# Editing a minibinder against a MerR family regulator

The target is a MerR family transcriptional regulator from Actinomycetota, possibly a single domain of it.

Target sequence: MQKKQEAVYIISVAAELAGVHPQTLRIYERKGLIEPFRTPGGTRRYSDEDLARLGLIQELTSAGVNLEGVRRILQLQNENDRLRTQVERLRRLLGEAEARYAGSPPAATPMGRQGTRNLPDILRDLSL

Starting binder sequence: GYEKALRKYERILREALRLERELKRKMRAGAPNREIYRTLMAFLRTQDRLDAANEEITAVFRAA

The two are predicted to dock like this:
Amino acid sequence: MQKKQEAVYIISVAAELAGVHPQTLRIYERKGLIEPFRTPGGTRRYSDEDLARLGLIQELTSAGVNLEGVRRILQLQNENDRLRTQVERLRRLLGEAEARYAGSPPAATPMGRQGTRNLPDILRDLSL
Amino acid sequence: GYEKALRKYERILREALRLERELKRKMRAGAPNREIYRTLMAFLRTQDRLDAANEEITAVFRAA
């Protein structure tokens, strides 16, 4: 669950820090480019991560990317981040399995054979 | 420009997502471990290809 205290900036402050008009932030939200936290009273709060995302949006628009292209790039980055996390976890689990297998002196048992017997368990732990 | 690099990145990402789905399907169906392992290794390698494609995109923006 995302921590509420990470989202501390009200719209006027976030807009000033990002160098945009507050209405620009409302447009970005409506187009799905940012998703600020909403307090129980309905007030928007922006995090440092939101500010970094705003910086990326501004960089892309300055390079001539329209907002639909920006949305596409951000969507692809989100999917890639999820996949990178899964790949990193899987590579670590495979490395740990290889180290345990190499540390056990089973005569000529190749790591590939034992590694493949363990793959279903490893992949279930990754929640792919 | 950046559209070509972006389309390349998207193709590789779509392949990675397809391999992830294929891997899950093979595990649920009880496919031979050799087939699961081949799909797993292909999935893991897509990250290196995505990193390379991301560098191409970054290079386009720096050249602009």

All structures and effects on binding described here are computational predictions, not measurements.

## 1. Leu6 to Val and Glu10 to Ala

Editing the binder's Leu6 to Val and Glu10 to Ala lowers predicted affinity, so the starting design remains the incumbent, the best so far. In the binder's first helix, Leu6 rests against target Ile73 and Leu76, while Glu10 touches the same leucine and forms a salt bridge with target Arg72. The variant cannot be placed reliably on the target. Both shorter side chains may lose reach, and alanine cannot pair with a charge, but their effects cannot be separated.

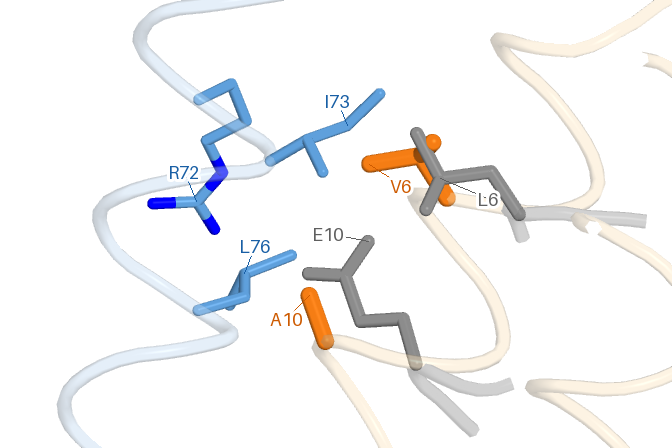
Leu6 to Val and Glu10 to Ala, with old side chains in gray, new ones in orange, and target Arg72, Ile73 and Leu76 in blue. Only one of the repeated predictions is pictured each time, with dashes for its possible hydrogen bonds; the discussion ignores those that don't recur across predictions.

## 2. Glu20 to Asp

The variant with Glu20 to Asp ranks worse than the incumbent. Glu20, also in the binder's first helix, makes a salt bridge with target Arg82. Aspartate keeps the charge but is one methylene shorter, which suggests that reach matters. The model finds no dependable pose in which to check this.

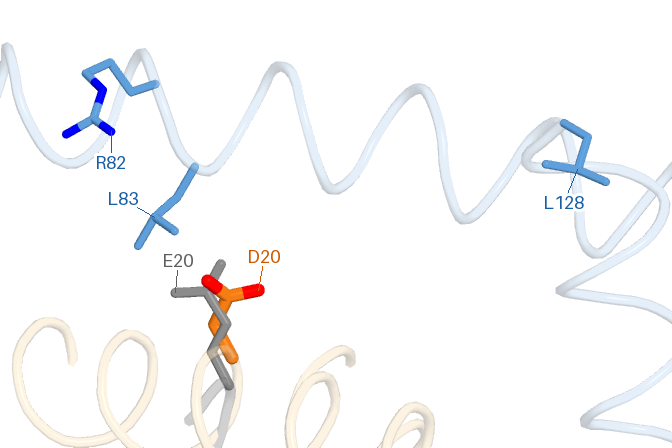
Glu20 to Asp, beside target Arg82, Leu83 and Leu128.

## 3. Tyr2 to Phe and Ala16 to Tyr

Together, Tyr2 to Phe and Ala16 to Tyr have a negative predicted effect. In the incumbent's first helix, Tyr2 lies against target Val65 and Ala16 only grazes target Leu83. One edit removes a hydroxyl, and the other puts a large ring where a methyl group sits. Crowding is plausible, but the variant's placement is uncertain and neither edit is tested alone.

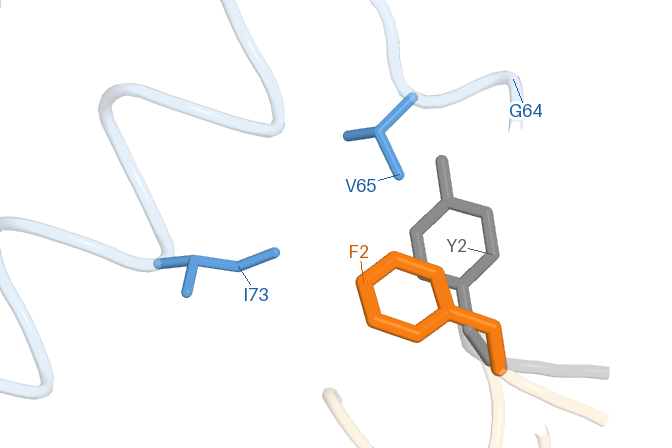
Tyr2 to Phe, laid onto the earlier design's pose, near target Gly64, Val65 and Ile73.

## 4. Glu20 to Met

Predicted affinity falls with Glu20 to Met. Methionine is long and flexible but has no charge to offer target Arg82, and again no reliable pose emerges. Taken with the aspartate variant, this suggests that the position needs length and negative charge together.

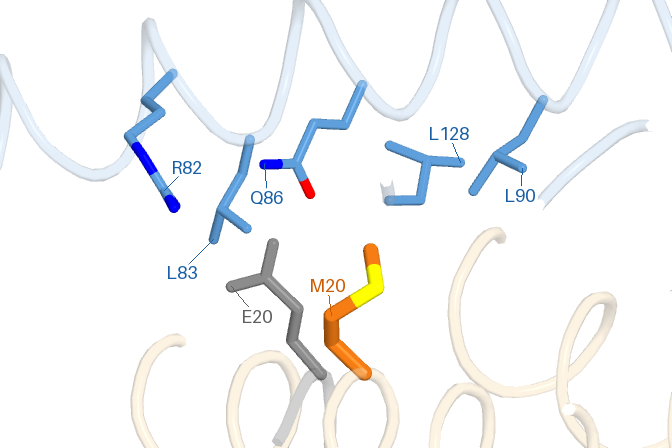
Glu20 to Met, among target Arg82, Leu83, Gln86, Leu90 and Leu128.

## 5. Asp48 to Leu

With Asp48 to Leu, the design is less likely to bind, by the model. Asp48 sits in the binder's second helix and pairs with target Arg91. Leucine would put a nonpolar group beside that charge, a possible reason for the drop, although the variant's modelled position is too uncertain to show its contacts.

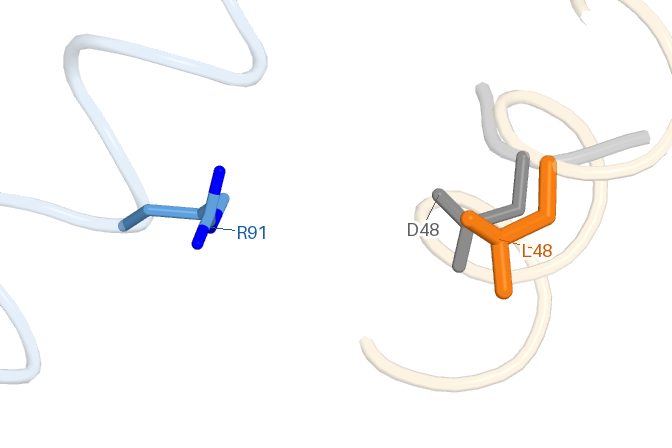
Asp48 to Leu, next to target Arg91.

## 6. Asn33 to Asp and Leu50 to Ile

The variant combining Asn33 to Asp and Leu50 to Ile ranks better and becomes the incumbent. Early in the binder's second helix, Asn33 touches target Thr116 and hydrogen-bonds to its backbone. Asp33 instead lies against target Leu119, Pro120 and Leu123. Binder residue 50 only brushes target Asn80, before and after.

The larger contact change is at position 33, but that does not establish which edit helps. Binder Leu40 also loses contact with target Leu90, and binder Asp48 loses its bridge to target Arg91, so that bridge may not fully explain variant 5.

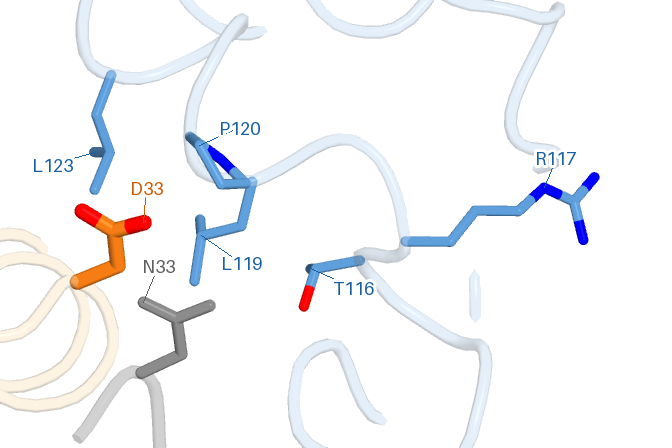
Asn33 to Asp, with target Thr116, Leu119, Pro120 and Leu123.

## 7. Tyr9 to Phe

Tyr9 to Phe leaves predicted affinity about the same, and the incumbent keeps tyrosine. From the binder's first helix, Tyr9 leans on target Leu76 and hydrogen-bonds to target Asn80. Phenylalanine gives up the bond but touches both residues, so in this design the ring seems to matter more than its hydroxyl.

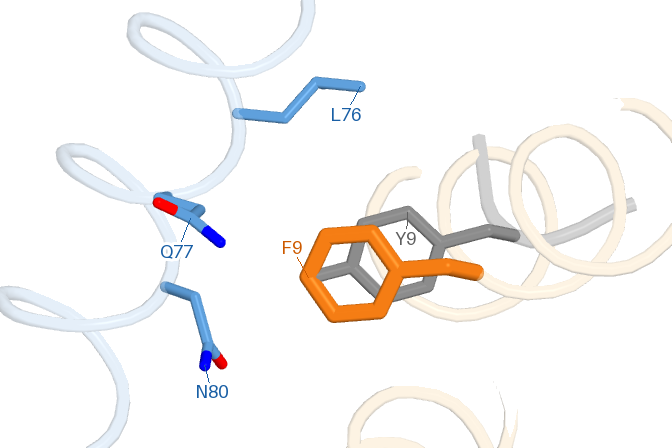
Tyr9 to Phe, facing target Leu76, Gln77 and Asn80.

## 8. Met27 to Arg

Predicted affinity rises with Met27 to Arg, and the edit is carried forward. Late in the binder's first helix, Met27 makes only glancing contact with target Leu123, Leu126 and Leu128. Arg27 settles against Leu128, a reminder that arginine has a hydrocarbon stem as well as a charged tip. The bridge from binder Asp48 to target Arg91 also returns, so the benefit need not be local.

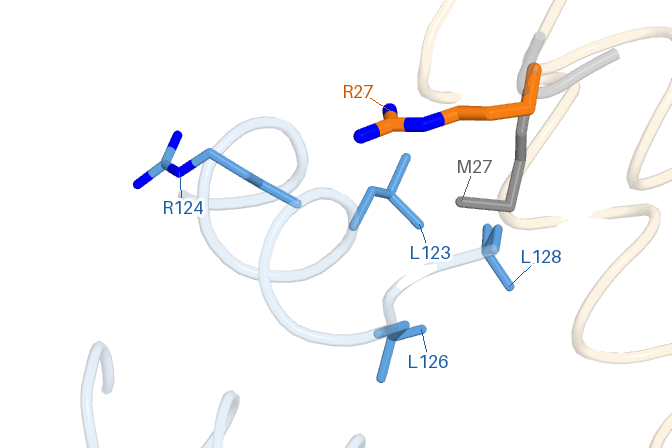
Met27 to Arg, near target Leu123, Arg124, Leu126 and Leu128.

## 9. Asp33 to Glu

The predicted effect of Asp33 to Glu is negative, so Asp33 stays. Both side chains touch target Leu119, Pro120 and Leu123, and binder Arg27 even gains a hydrogen bond to the backbone of target Leu123. These contacts do not explain the drop. Since the charge is unchanged, the extra length may be unwelcome.

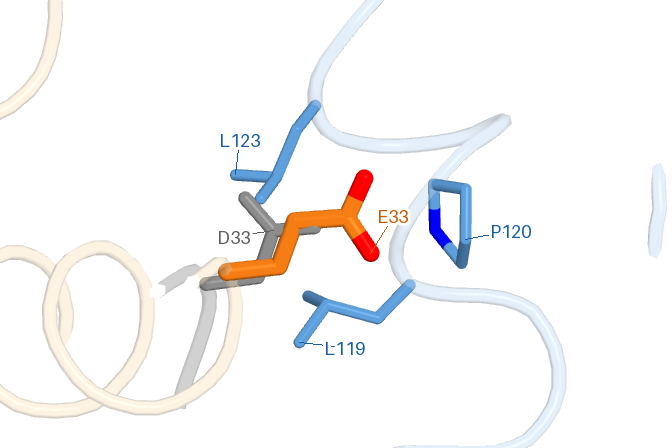
Asp33 to Glu, beside target Leu119, Pro120 and Leu123.

## 10. Ile57 to Trp

Ile57 to Trp gives higher predicted affinity, making this variant the incumbent. Ile57, late in the binder's second helix, has no consistent contact with the target, whereas the larger tryptophan reaches target Ile73. Target Gln77 also gains hydrogen bonds from binder Tyr9 and Asn54, along with packing from Tyr9.

Covering a hydrophobic residue while adding polar bonds seems to outweigh two losses: binder Tyr2 leaves target Val65, and binder Asp48 again parts from target Arg91.

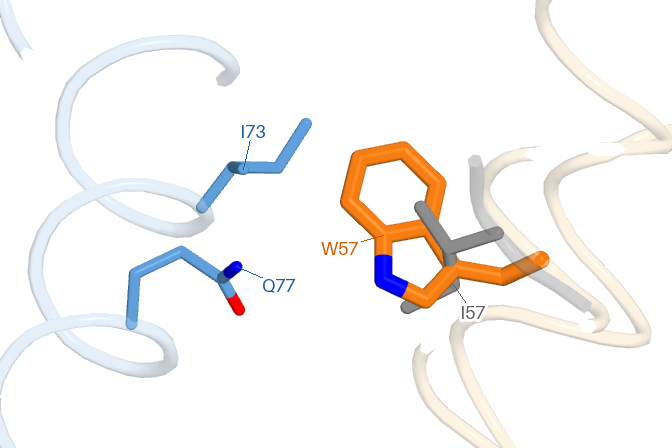
Ile57 to Trp, with target Ile73 and Gln77.

## 11. Tyr9 to Gln

With Tyr9 to Gln, the variant ranks worse. The incumbent's Tyr9 lies across target Leu76, Gln77 and Asn80 and hydrogen-bonds to the latter two. Glutamine keeps only the Leu76 contact, and binder Asn54 loses its bond to target Gln77. Packing shifts elsewhere along the binder's first helix, with both gains and losses. A flexible amide apparently cannot replace the broad surface of a ring.

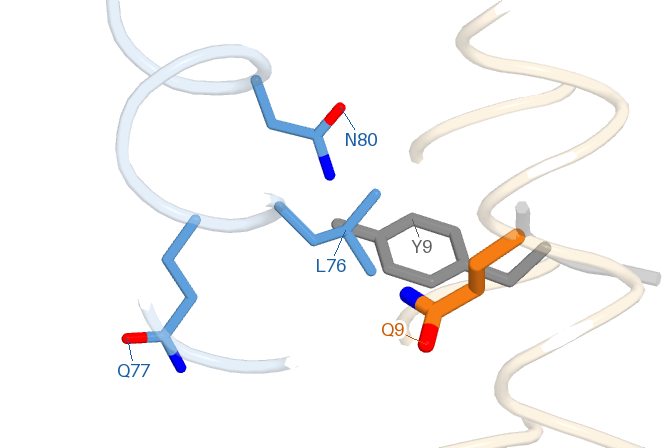
Tyr9 to Gln, facing target Leu76, Gln77 and Asn80.

## 12. Arg27 to Gly

Predicted affinity is essentially unchanged by Arg27 to Gly, and the incumbent stands. Glycine gives up the contact with target Leu128, and binder Leu44 loses touch with target Leu90. Arginine's packing therefore looks dispensable here. The gain in variant 8 may owe something to removing methionine, though the contacts do not settle this.

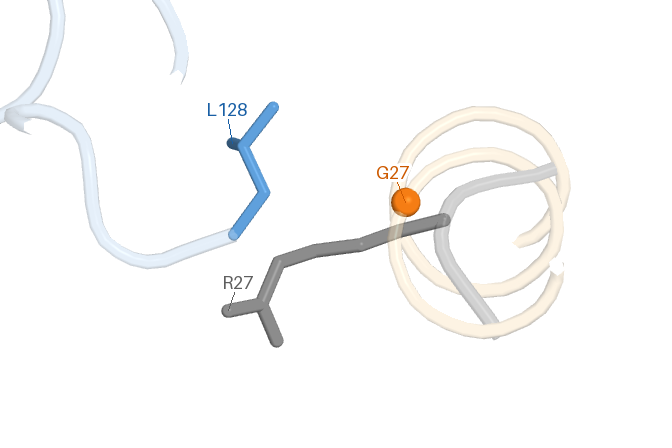
Arg27 to Gly, next to target Leu128.

## 13. Tyr9 to Trp and Glu20 to Lys

Pairing Tyr9 to Trp with Glu20 to Lys makes binding less likely, by the model. Trp9 still covers target Leu76, Gln77 and Asn80 but lacks tyrosine's hydrogen bonds, and binder Asn54 also loses its bond to Gln77. Lys20 cannot bridge to target Arg82. It instead touches target Leu83 and Leu128 and hydrogen-bonds to target Gln86.

Binder Asp48 regains its bridge to target Arg91 without rescuing the variant. A cost from reversing the charge fits the earlier results at position 20, but either edit could be responsible.

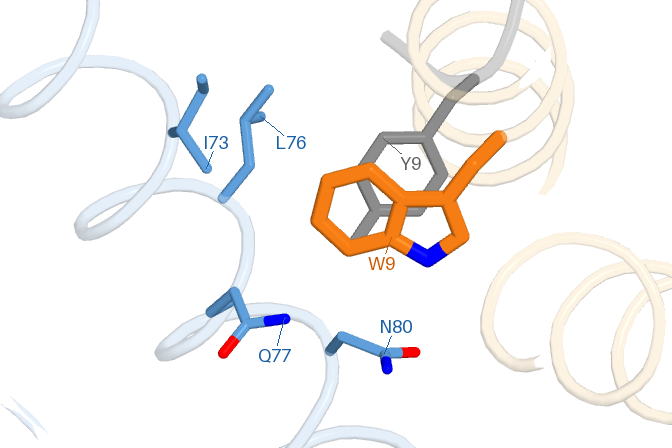
Tyr9 to Trp, among target Ile73, Leu76, Gln77 and Asn80.

## 14. Asp51 to Tyr

Asp51 to Tyr has a neutral predicted effect and is not kept. In the binder's second helix, Asp51 forms a salt bridge with target Arg84, while tyrosine finds no lasting partner. This bridge seems to add little, perhaps because pairing the charges only just repays the cost of stripping water from them.

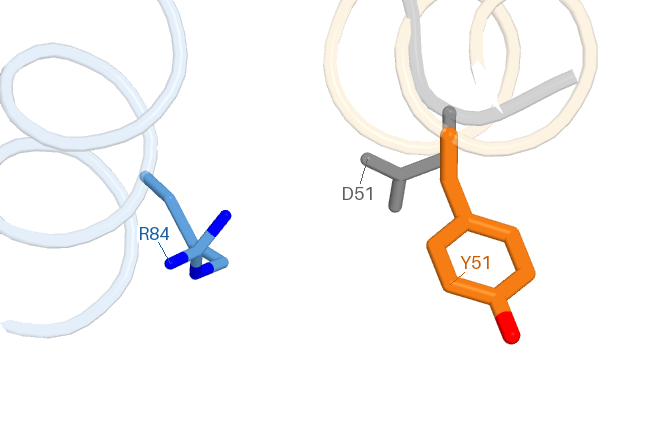
Asp51 to Tyr, beside target Arg84.

## 15. Asp33 to Ser

The Asp33 to Ser variant ranks about level with the incumbent, which keeps aspartate. In this design Asp33 touches target Leu119 and Leu123. Serine touches target Leu119 and Pro120, and binder Leu44 loses its contact with target Leu90. With serine tolerated and glutamate disfavored, a short side chain seems more important here than a negative charge.

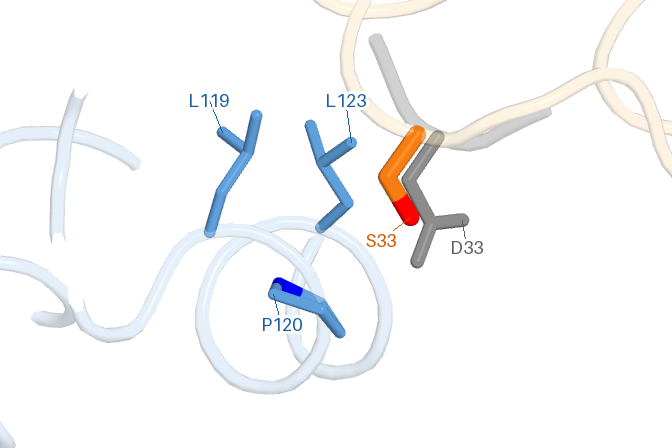
Asp33 to Ser, near target Leu119, Pro120 and Leu123.

## 16. Arg62 to Lys

Arg62 to Lys makes little difference to predicted affinity, so arginine stays. Near the end of the binder's second helix, Arg62 lies against target Glu59 and forms a salt bridge with it. Lysine keeps the charge but scarcely reaches Glu59, and binder Phe61 also loses contact with that residue. This peripheral pairing appears to be optional.

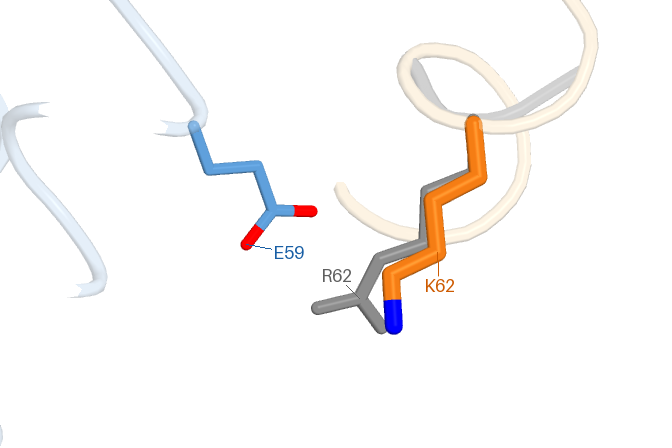
Arg62 to Lys, with target Glu59.

## 17. Gln47 to Leu and Trp57 to Leu

Predicted affinity falls sharply with Gln47 to Leu and Trp57 to Leu. Midway along the binder's second helix, Gln47 touches target Arg84 and Val87, whereas Leu47 touches target Leu83 and Val87. Leu57 loses tryptophan's contact with target Ile73, and binder Tyr9 and Phe61 part from target Gln77 and Glu59, respectively.

New contacts from binder Tyr2, Lys24 and Arg27 do not compensate. The pattern largely reverses variant 10, which points to the missing tryptophan, although this pair alone cannot assign the cause.

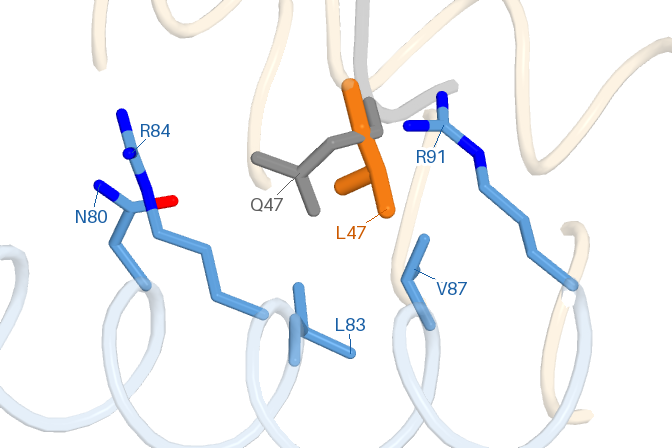
Gln47 to Leu, among target Asn80, Leu83, Arg84, Val87 and Arg91.

## 18. Leu17 to Ala and Gln47 to Leu

With Leu17 to Ala and Gln47 to Leu, the variant ranks about the same, and neither edit is kept. Leu17, in the binder's first helix, rests on target Glu79 and Leu83, which alanine only skims. Binder Ala16 now meets Leu83, possibly compensating, and binder Leu40 replaces Leu44 against target Leu90.

Leu47 keeps glutamine's contacts with target Arg84 and Val87. Its tolerance here strengthens the inference that losing Trp57 drives the large drop in variant 17.

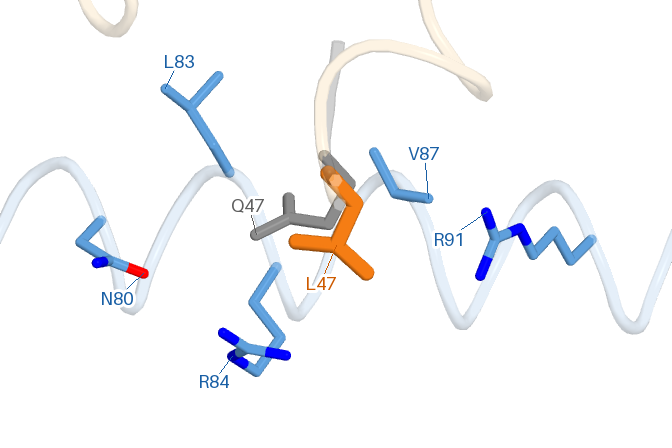
Gln47 to Leu, shown with target Asn80, Leu83, Arg84, Val87 and Arg91.

## The resulting design

The best design overall is variant 10, which ranks far better than the start. It carries Met27 to Arg, Asn33 to Asp, Leu50 to Ile and Ile57 to Trp, and its interface is predicted with confidence.

Final binder sequence: GYEKALRKYERILREALRLERELKRKRRAGAPDREIYRTLMAFLRTQDRIDAANEEWTAVFRAA

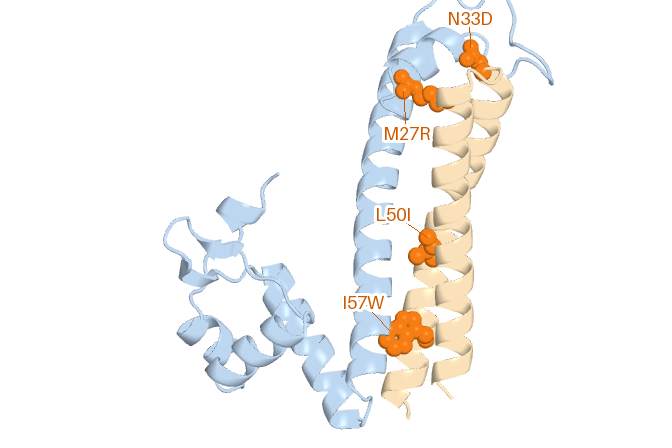
The whole final complex, with the target in pale blue, the binder in pale orange, and side chains that differ from the start as orange spheres.

## What this target wants from a binder

The predictions favor aromatic side chains along the target helix from Ile73 to Asn80. Binder position 57 does best with tryptophan, which reaches target Ile73. Position 9 favors a ring against target Leu76 and Asn80. Tyrosine there also bonds to target Gln77 once Trp57 is present, and phenylalanine matches it in the earlier design with Ile57. Position 20 favors glutamate, apparently for both its charge and its reach toward target Arg82.

Binder Leu6 and Glu10, facing target Arg72, Ile73 and Leu76, are worth keeping, though they are tested only as a pair. Position 33 suits a short side chain such as aspartate or serine. Binder Leu13, Ile36, Tyr37, Phe43, Leu44 and Phe61 supply further hydrophobic packing in the model, but no variant tests them.

The predictions disfavor a smaller aliphatic residue at 57, glutamine at 9, a shorter or uncharged residue at 20, glutamate at 33 and, in the starting design, leucine at 48. Position 27 prefers arginine to methionine yet tolerates glycine. The salt bridges from binder positions 51 and 62 can each be lost at little predicted cost, so the charge pair most clearly worth protecting is binder Glu20 with target Arg82.